A two-helix minibinder against a plant E2 ubiquitin-conjugating enzyme

The starting design was an 88-residue minibinder that laid two helices against an E2 ubiquitin-conjugating enzyme from Pentapetalae. Every interface described here was generated by a model, and the effects on binding were predicted from those structures rather than measured.

Target sequence: MAEKACVKRLQKEYRALCKEPVSHIVARPSPSDILEWHYVLEGSEGTPFSGGYYYGKIKFPQEYPYKPPGISMTTPNGRFMTQKKICLSMSDFHPESWNPMWSVSSILTGLLSFMMDTSPTTGSVNTTTVEKQRLAKSSMSFNCKNATFRKMFPEYVGEVQQAAAF

Starting design: NEHEVKLELAEVLLKQINAKLDFDEQHYDLSKRIEKGRSAGNRADYDKYKGLRKALEASFKVVDDKYDAKAAPIEKRLKIARNARLAQ

Helix 1 of the binder ran along the target's N-terminal helix. Its Leu7, Ala10, Leu13 and Leu14 covered the stretch from target Gln11 to Lys19, while its Glu11 formed a salt bridge with target Arg15 and its Ile17 rested against target Pro29, Pro31 and Ile34. Helix 2 met the target around Pro154 to Val157. Each candidate was built from the best design up to that point, called the reference, and compared with it. All mutations were in the binder.

Asp24Glu/Tyr28Phe/Asn83Glu was strongly disfavored by the calculation, and the candidate could not be placed reliably on the target. The original residues were all peripheral: Asp24 and Tyr28 grazed target Met1, and Asn83 grazed target Glu159. A new acid near Glu159 might have been repelled, but such faint contacts did not explain so large a loss.

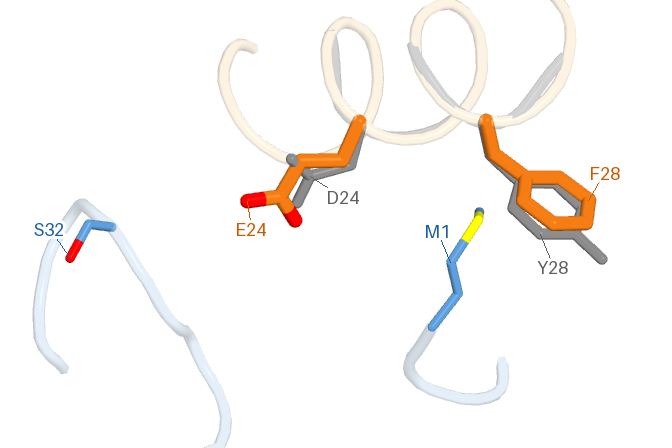
Asp24Glu and Tyr28Phe are overlaid on the earlier design's pose near target Met1 and Ser32, with old side chains gray, new ones orange and target residues blue. In every panel, a dashed line is a polar contact in that particular model; the text goes by what most predictions agree on, which may be fewer bonds.

Leu9Ile left predicted affinity essentially unchanged. Leu9 in helix 1 had only brushed target Arg28, and isoleucine made no lasting contact. Nearby, binder Ala10 reached target Cys18 and binder Leu13 reached target Pro29, to no net benefit. The starting design remained the reference.

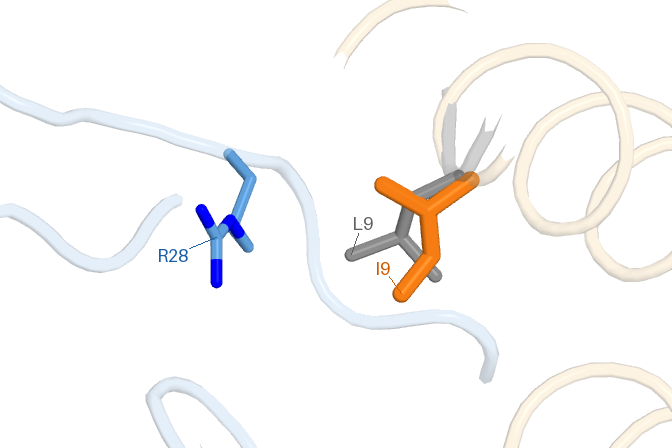
Leu9Ile is shown with target Arg28.

With Tyr28Phe/Asp64Asn/Lys79Ala, predicted affinity rose, and this candidate became the reference. Phe28 settled against target Met1, plausibly because a ring without a hydroxyl suited that nonpolar side chain. Ala79 in helix 2 kept contact with target Glu155 but gave up the lysine's hydrogen bond to the backbone of target Val157. Position 64 stayed off the interface. No mutation could be credited alone, though Phe28 was evidently tolerable in this company.

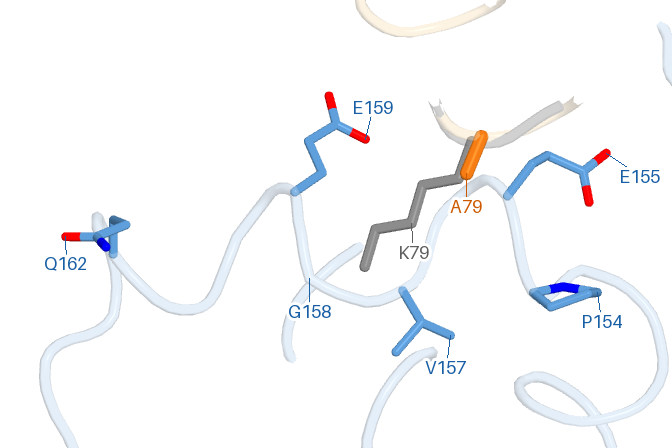
Lys79Ala is shown with target Pro154, Glu155, Val157 and Glu159.

Leu78Ile made no appreciable difference to the calculation and was not kept. Both isomers lay against target Glu155, suggesting that this helix 2 contact was indifferent to where the side chain branched.

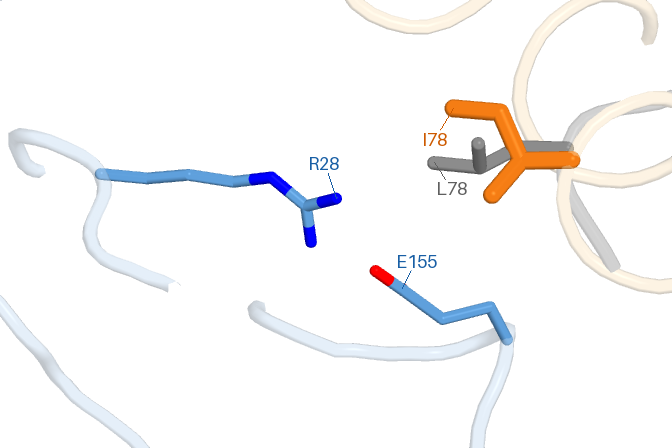
Leu78Ile is shown with target Arg28 and Glu155.

Predicted affinity fell with Lys6Arg/Leu13Pro/Phe28Tyr. Arg6 left the lysine's place against target Cys18 for Val26 and formed a salt bridge with target Glu155, but also came close to the like charge of target Arg28. Pro13 only skimmed target Tyr14 and Pro31, and proline tends to disrupt a helix. Tyr28 lost the contact with target Met1. Any of these drawbacks could have outweighed the new salt bridge.

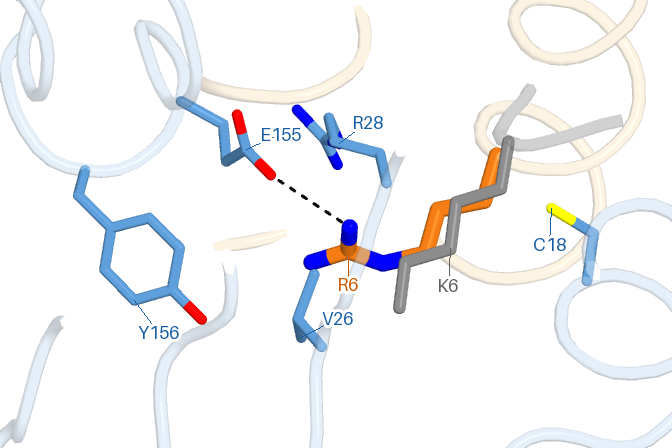
Lys6Arg is shown among target Cys18, Val26, Arg28 and Glu155.

The calculation heavily disfavored Glu11Phe/Leu86Tyr, finding no dependable binding arrangement. Phenylalanine could not replace the salt bridge from binder Glu11 to target Arg15. Leu86 in helix 2 had only a marginal contact with target Glu159, so the lost charge pair was the likelier cause.

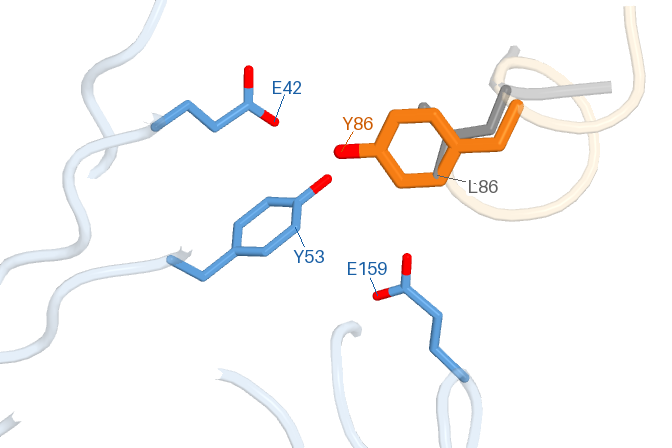
Leu86Tyr is overlaid on the earlier design's pose near target Glu42, Tyr53 and Glu159.

Glu11Ala/Leu14Phe sent predicted affinity sharply down, again leaving the binder's placement uncertain. Alanine removed the acid facing target Arg15, while phenylalanine put a rigid ring where Leu14 had fitted among target Gln11, Tyr14 and Arg15. Lost charge and crowding were both plausible causes.

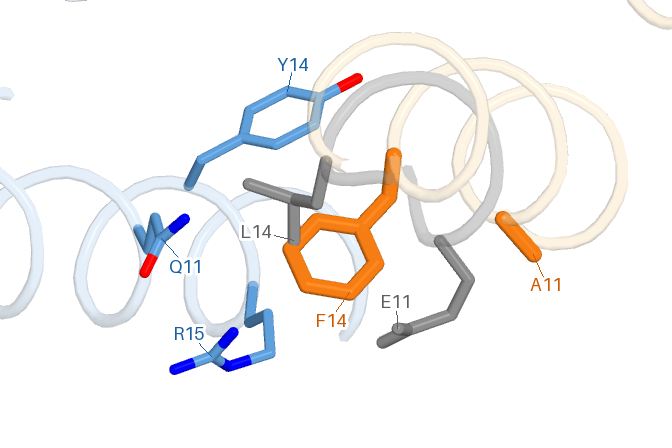
Leu14Phe and Glu11Ala are shown with target Gln11, Tyr14 and Arg15.

Glu11Tyr on its own was strongly disfavored by the calculation and gave no trustworthy pose. Replacing the partner of target Arg15 was therefore enough to undo the modelled interface. Phenylalanine, alanine and tyrosine differ in size and polarity but all lack a negative charge, which pointed to the salt bridge as the feature that mattered.

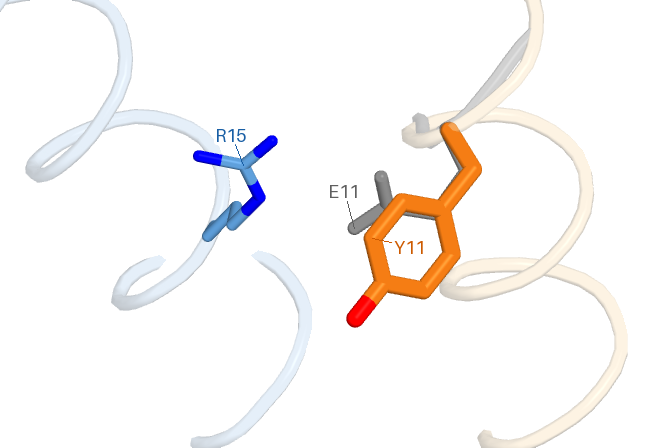
Glu11Tyr is overlaid on the earlier design's pose beside target Arg15.

Lys6Asn/Glu75Phe was favored by the calculation and became the new reference. Phe75 in helix 2 lay against target Pro154, as the glutamate had, but offered an aromatic face, which generally stacks well on a proline ring. Asn6 touched target Cys18 and Arg28 only lightly and removed a positive charge near that arginine. Either change could have contributed.

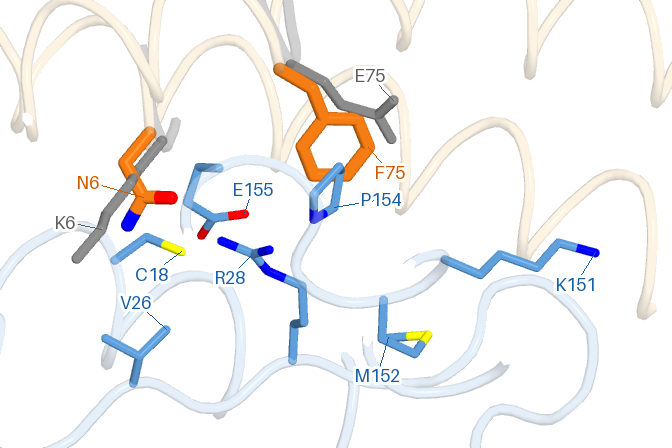
Glu75Phe and Lys6Asn are shown with target Cys18, Arg28, Met152, Pro154 and Glu155.

For Gln16Met/Phe75Thr, predicted affinity dropped. Met16 kept the glutamine's contact with target Pro31, and Thr75 still met target Pro154, though with a much smaller side chain. Binder Leu13 gained contact with target Arg28, while binder Lys20 lost its hydrogen bond to the backbone of target Ser32. The result fitted a preference for a ring at position 75 without isolating it.

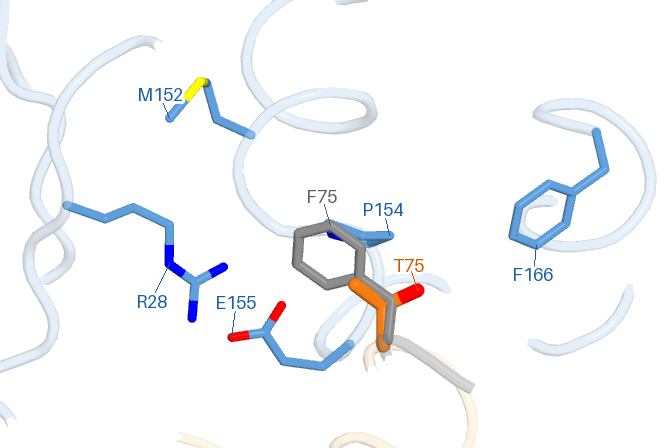
Phe75Thr is shown with target Arg28, Met152, Pro154 and Glu155.

Leu14Gln/Ile17Val/Asn18Tyr was disfavored by the calculation. Gln14 made new hydrogen bonds with target Gln11 and Arg15. Val17 traded target Pro29 for Gln11, and Tyr18 leaned on target Val7 and Gln11 in place of the asparagine's hydrogen bond to Gln11. The bond from binder Lys20 to target Ser32 also disappeared. The added polar contacts apparently did not repay these losses and the removal of a nonpolar leucine.

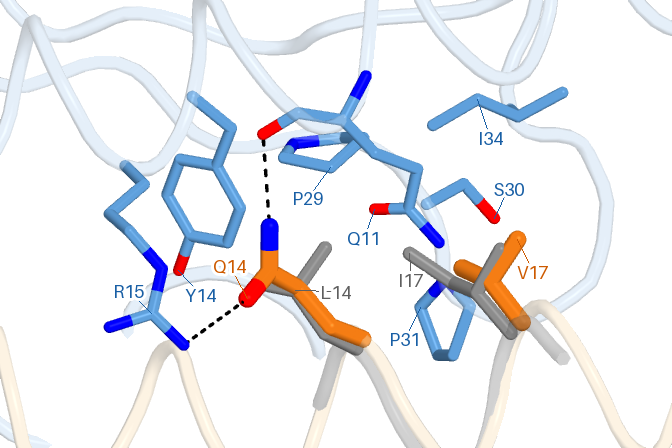
Leu14Gln and Ile17Val are shown with target Gln11, Tyr14, Arg15, Pro31 and Ile34.

Predicted affinity held level with Ala10Ser/Leu13Ile/Ile17Val, so the reference stood. Ser10 still met target Tyr14 and Cys18, and Ile13 stayed against that same tyrosine. The shorter Val17 let go of target Pro29 but retained Pro31 and Ile34. These conservative mutations preserved most of the helix 1 surface.

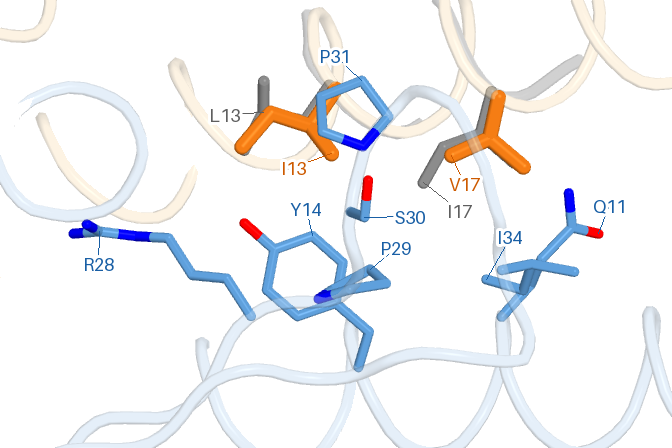
Ile17Val and Leu13Ile are shown with target Tyr14, Pro29, Pro31 and Ile34.

Leu9Arg/Leu14Lys/Leu78Met produced a steep fall in predicted affinity. Lys14 held none of the leucine's contacts with target Gln11, Tyr14 and Arg15. Arg9 merely grazed target Tyr14 and Pro31, Met78 stayed on target Glu155, and binder Leu13 picked up target Pro29 and Pro31. The likeliest explanation was the loss of central packing, compounded by new positive charges near the target's arginines.

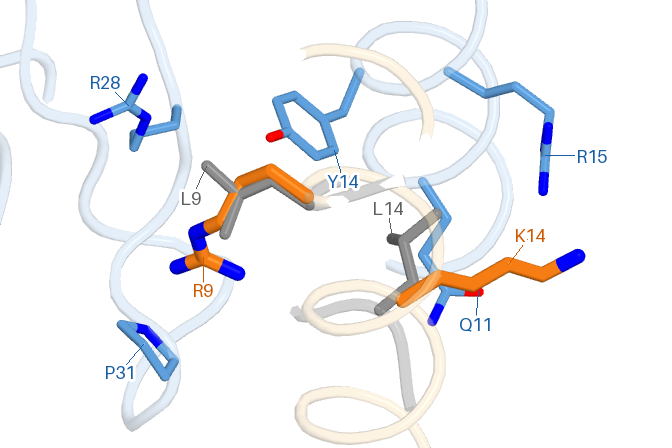
Leu14Lys and Leu9Arg are shown with target Gln11, Tyr14, Arg15, Arg28 and Pro31.

Asn6Phe/Ile17Leu/Asp24Tyr was disfavored by a wide margin, and the model could not settle on a pose. Asn6 and Asp24 had been light contacts at opposite ends of the helix 1 interface, whereas Ile17 had nestled among target Pro29, Pro31 and Ile34. Two bulky rings or leucine's different branching might have spoiled the fit, but the contacts could not distinguish these causes.

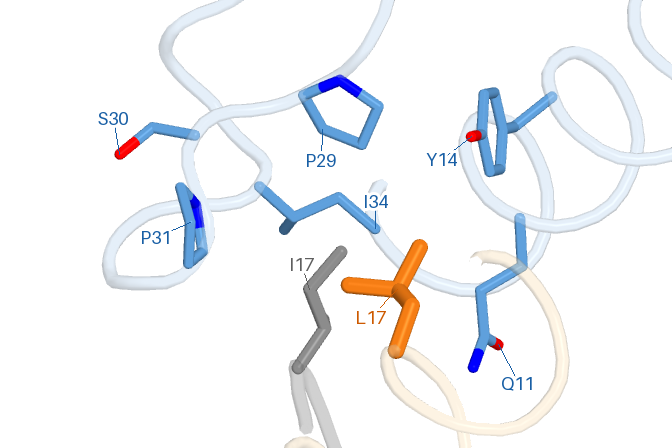
Ile17Leu is shown with target Tyr14, Pro29, Pro31 and Ile34.

Ala10Met raised predicted affinity and was carried forward as the reference. Methionine kept the alanine's contacts with target Tyr14 and Cys18 and extended to target Arg15. Since it was the only mutation, the gain belonged to it. Its flexible, nonpolar chain probably filled space that alanine and serine had left open.

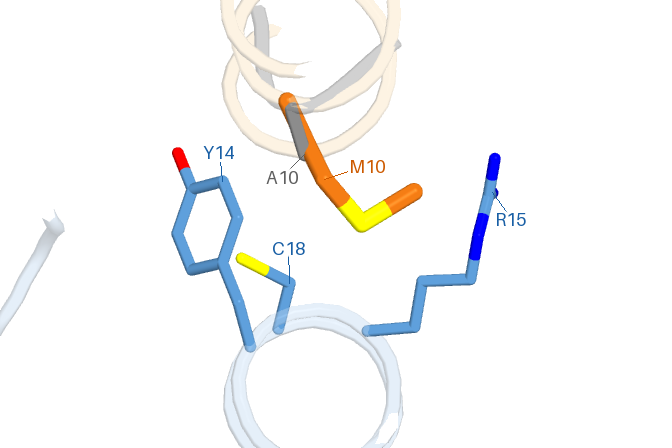
Ala10Met is shown with target Tyr14, Arg15 and Cys18.

The calculation was indifferent to Ile17Val alone, which was not kept. Valine again retained target Pro31 and Ile34 while losing Pro29, so that contact seemed dispensable. This also suggested that the earlier fall with Leu14Gln/Ile17Val/Asn18Tyr owed more to positions 14 or 18.

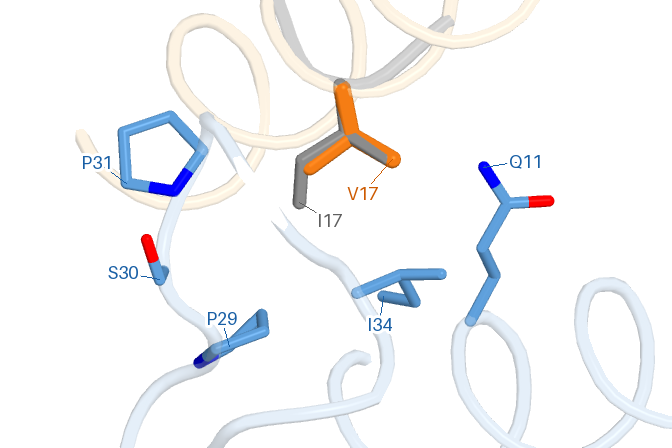
Ile17Val is shown with target Gln11, Pro29, Pro31 and Ile34.

With Met10Phe/Arg82Tyr, predicted affinity fell a long way. Phe10 reached the same target residues as methionine, and Tyr82 in helix 2 kept the arginine's contact with target Tyr156. However, binder Glu11 lost its salt bridge, and binder Leu14 lost contact with target Tyr14 and Arg15. The rigid ring at position 10 may have displaced these neighbors, although a cost from Arg82Tyr could not be excluded.

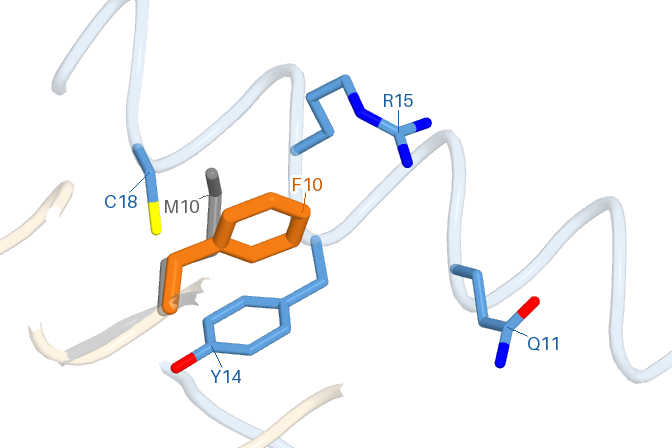
Met10Phe is shown with target Gln11, Tyr14, Arg15 and Cys18.

The best design overall was the Ala10Met candidate, which differed from the start by Lys6Asn/Ala10Met/Tyr28Phe/Asp64Asn/Glu75Phe/Lys79Ala. Its predicted affinity was far higher than the starting design's, and its interface was modelled with confidence.

Final design: NEHEVNLELMEVLLKQINAKLDFDEQHFDLSKRIEKGRSAGNRADYDKYKGLRKALEASFKVVNDKYDAKAAPIFKRLAIARNARLAQ

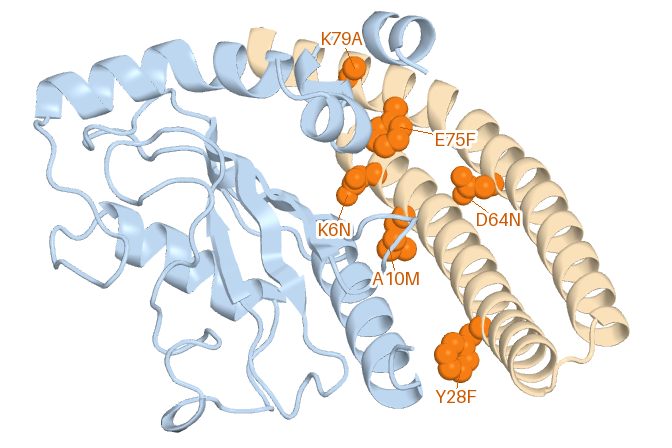
The final complex is shown with the target pale blue, the binder pale orange and the side chains that differ from the start as orange spheres.

The predictions favored a binder centered on target Tyr14, Arg15 and Cys18, with an acid at binder position 11 to pair with the arginine and a flexible nonpolar methionine at position 10. Those two preferences had the most direct support. Leucine appeared best at position 14, although its replacements always came with other mutations. Position 17 accepted either β-branched residue, isoleucine or valine, against target Pro31 and Ile34, and positions 9 and 78 tolerated isoleucine for leucine. Toward the edges, the favored designs carried Phe28 against target Met1, Phe75 against target Pro154, a neutral Asn6 and a small Ala79, none of them tested alone. They also kept the hydrogen bonds from Asn18 to target Gln11 and from Lys20 to target Ser32.

The calculations argued most clearly against giving up Glu11. With less certainty, they argued against aromatic bulk at positions 10 and 14, polar or charged residues at 14, proline within helix 1, and added positive charge near target Arg15 and Arg28. New polar contacts did not rescue candidates that also gave up nonpolar packing along helix 1.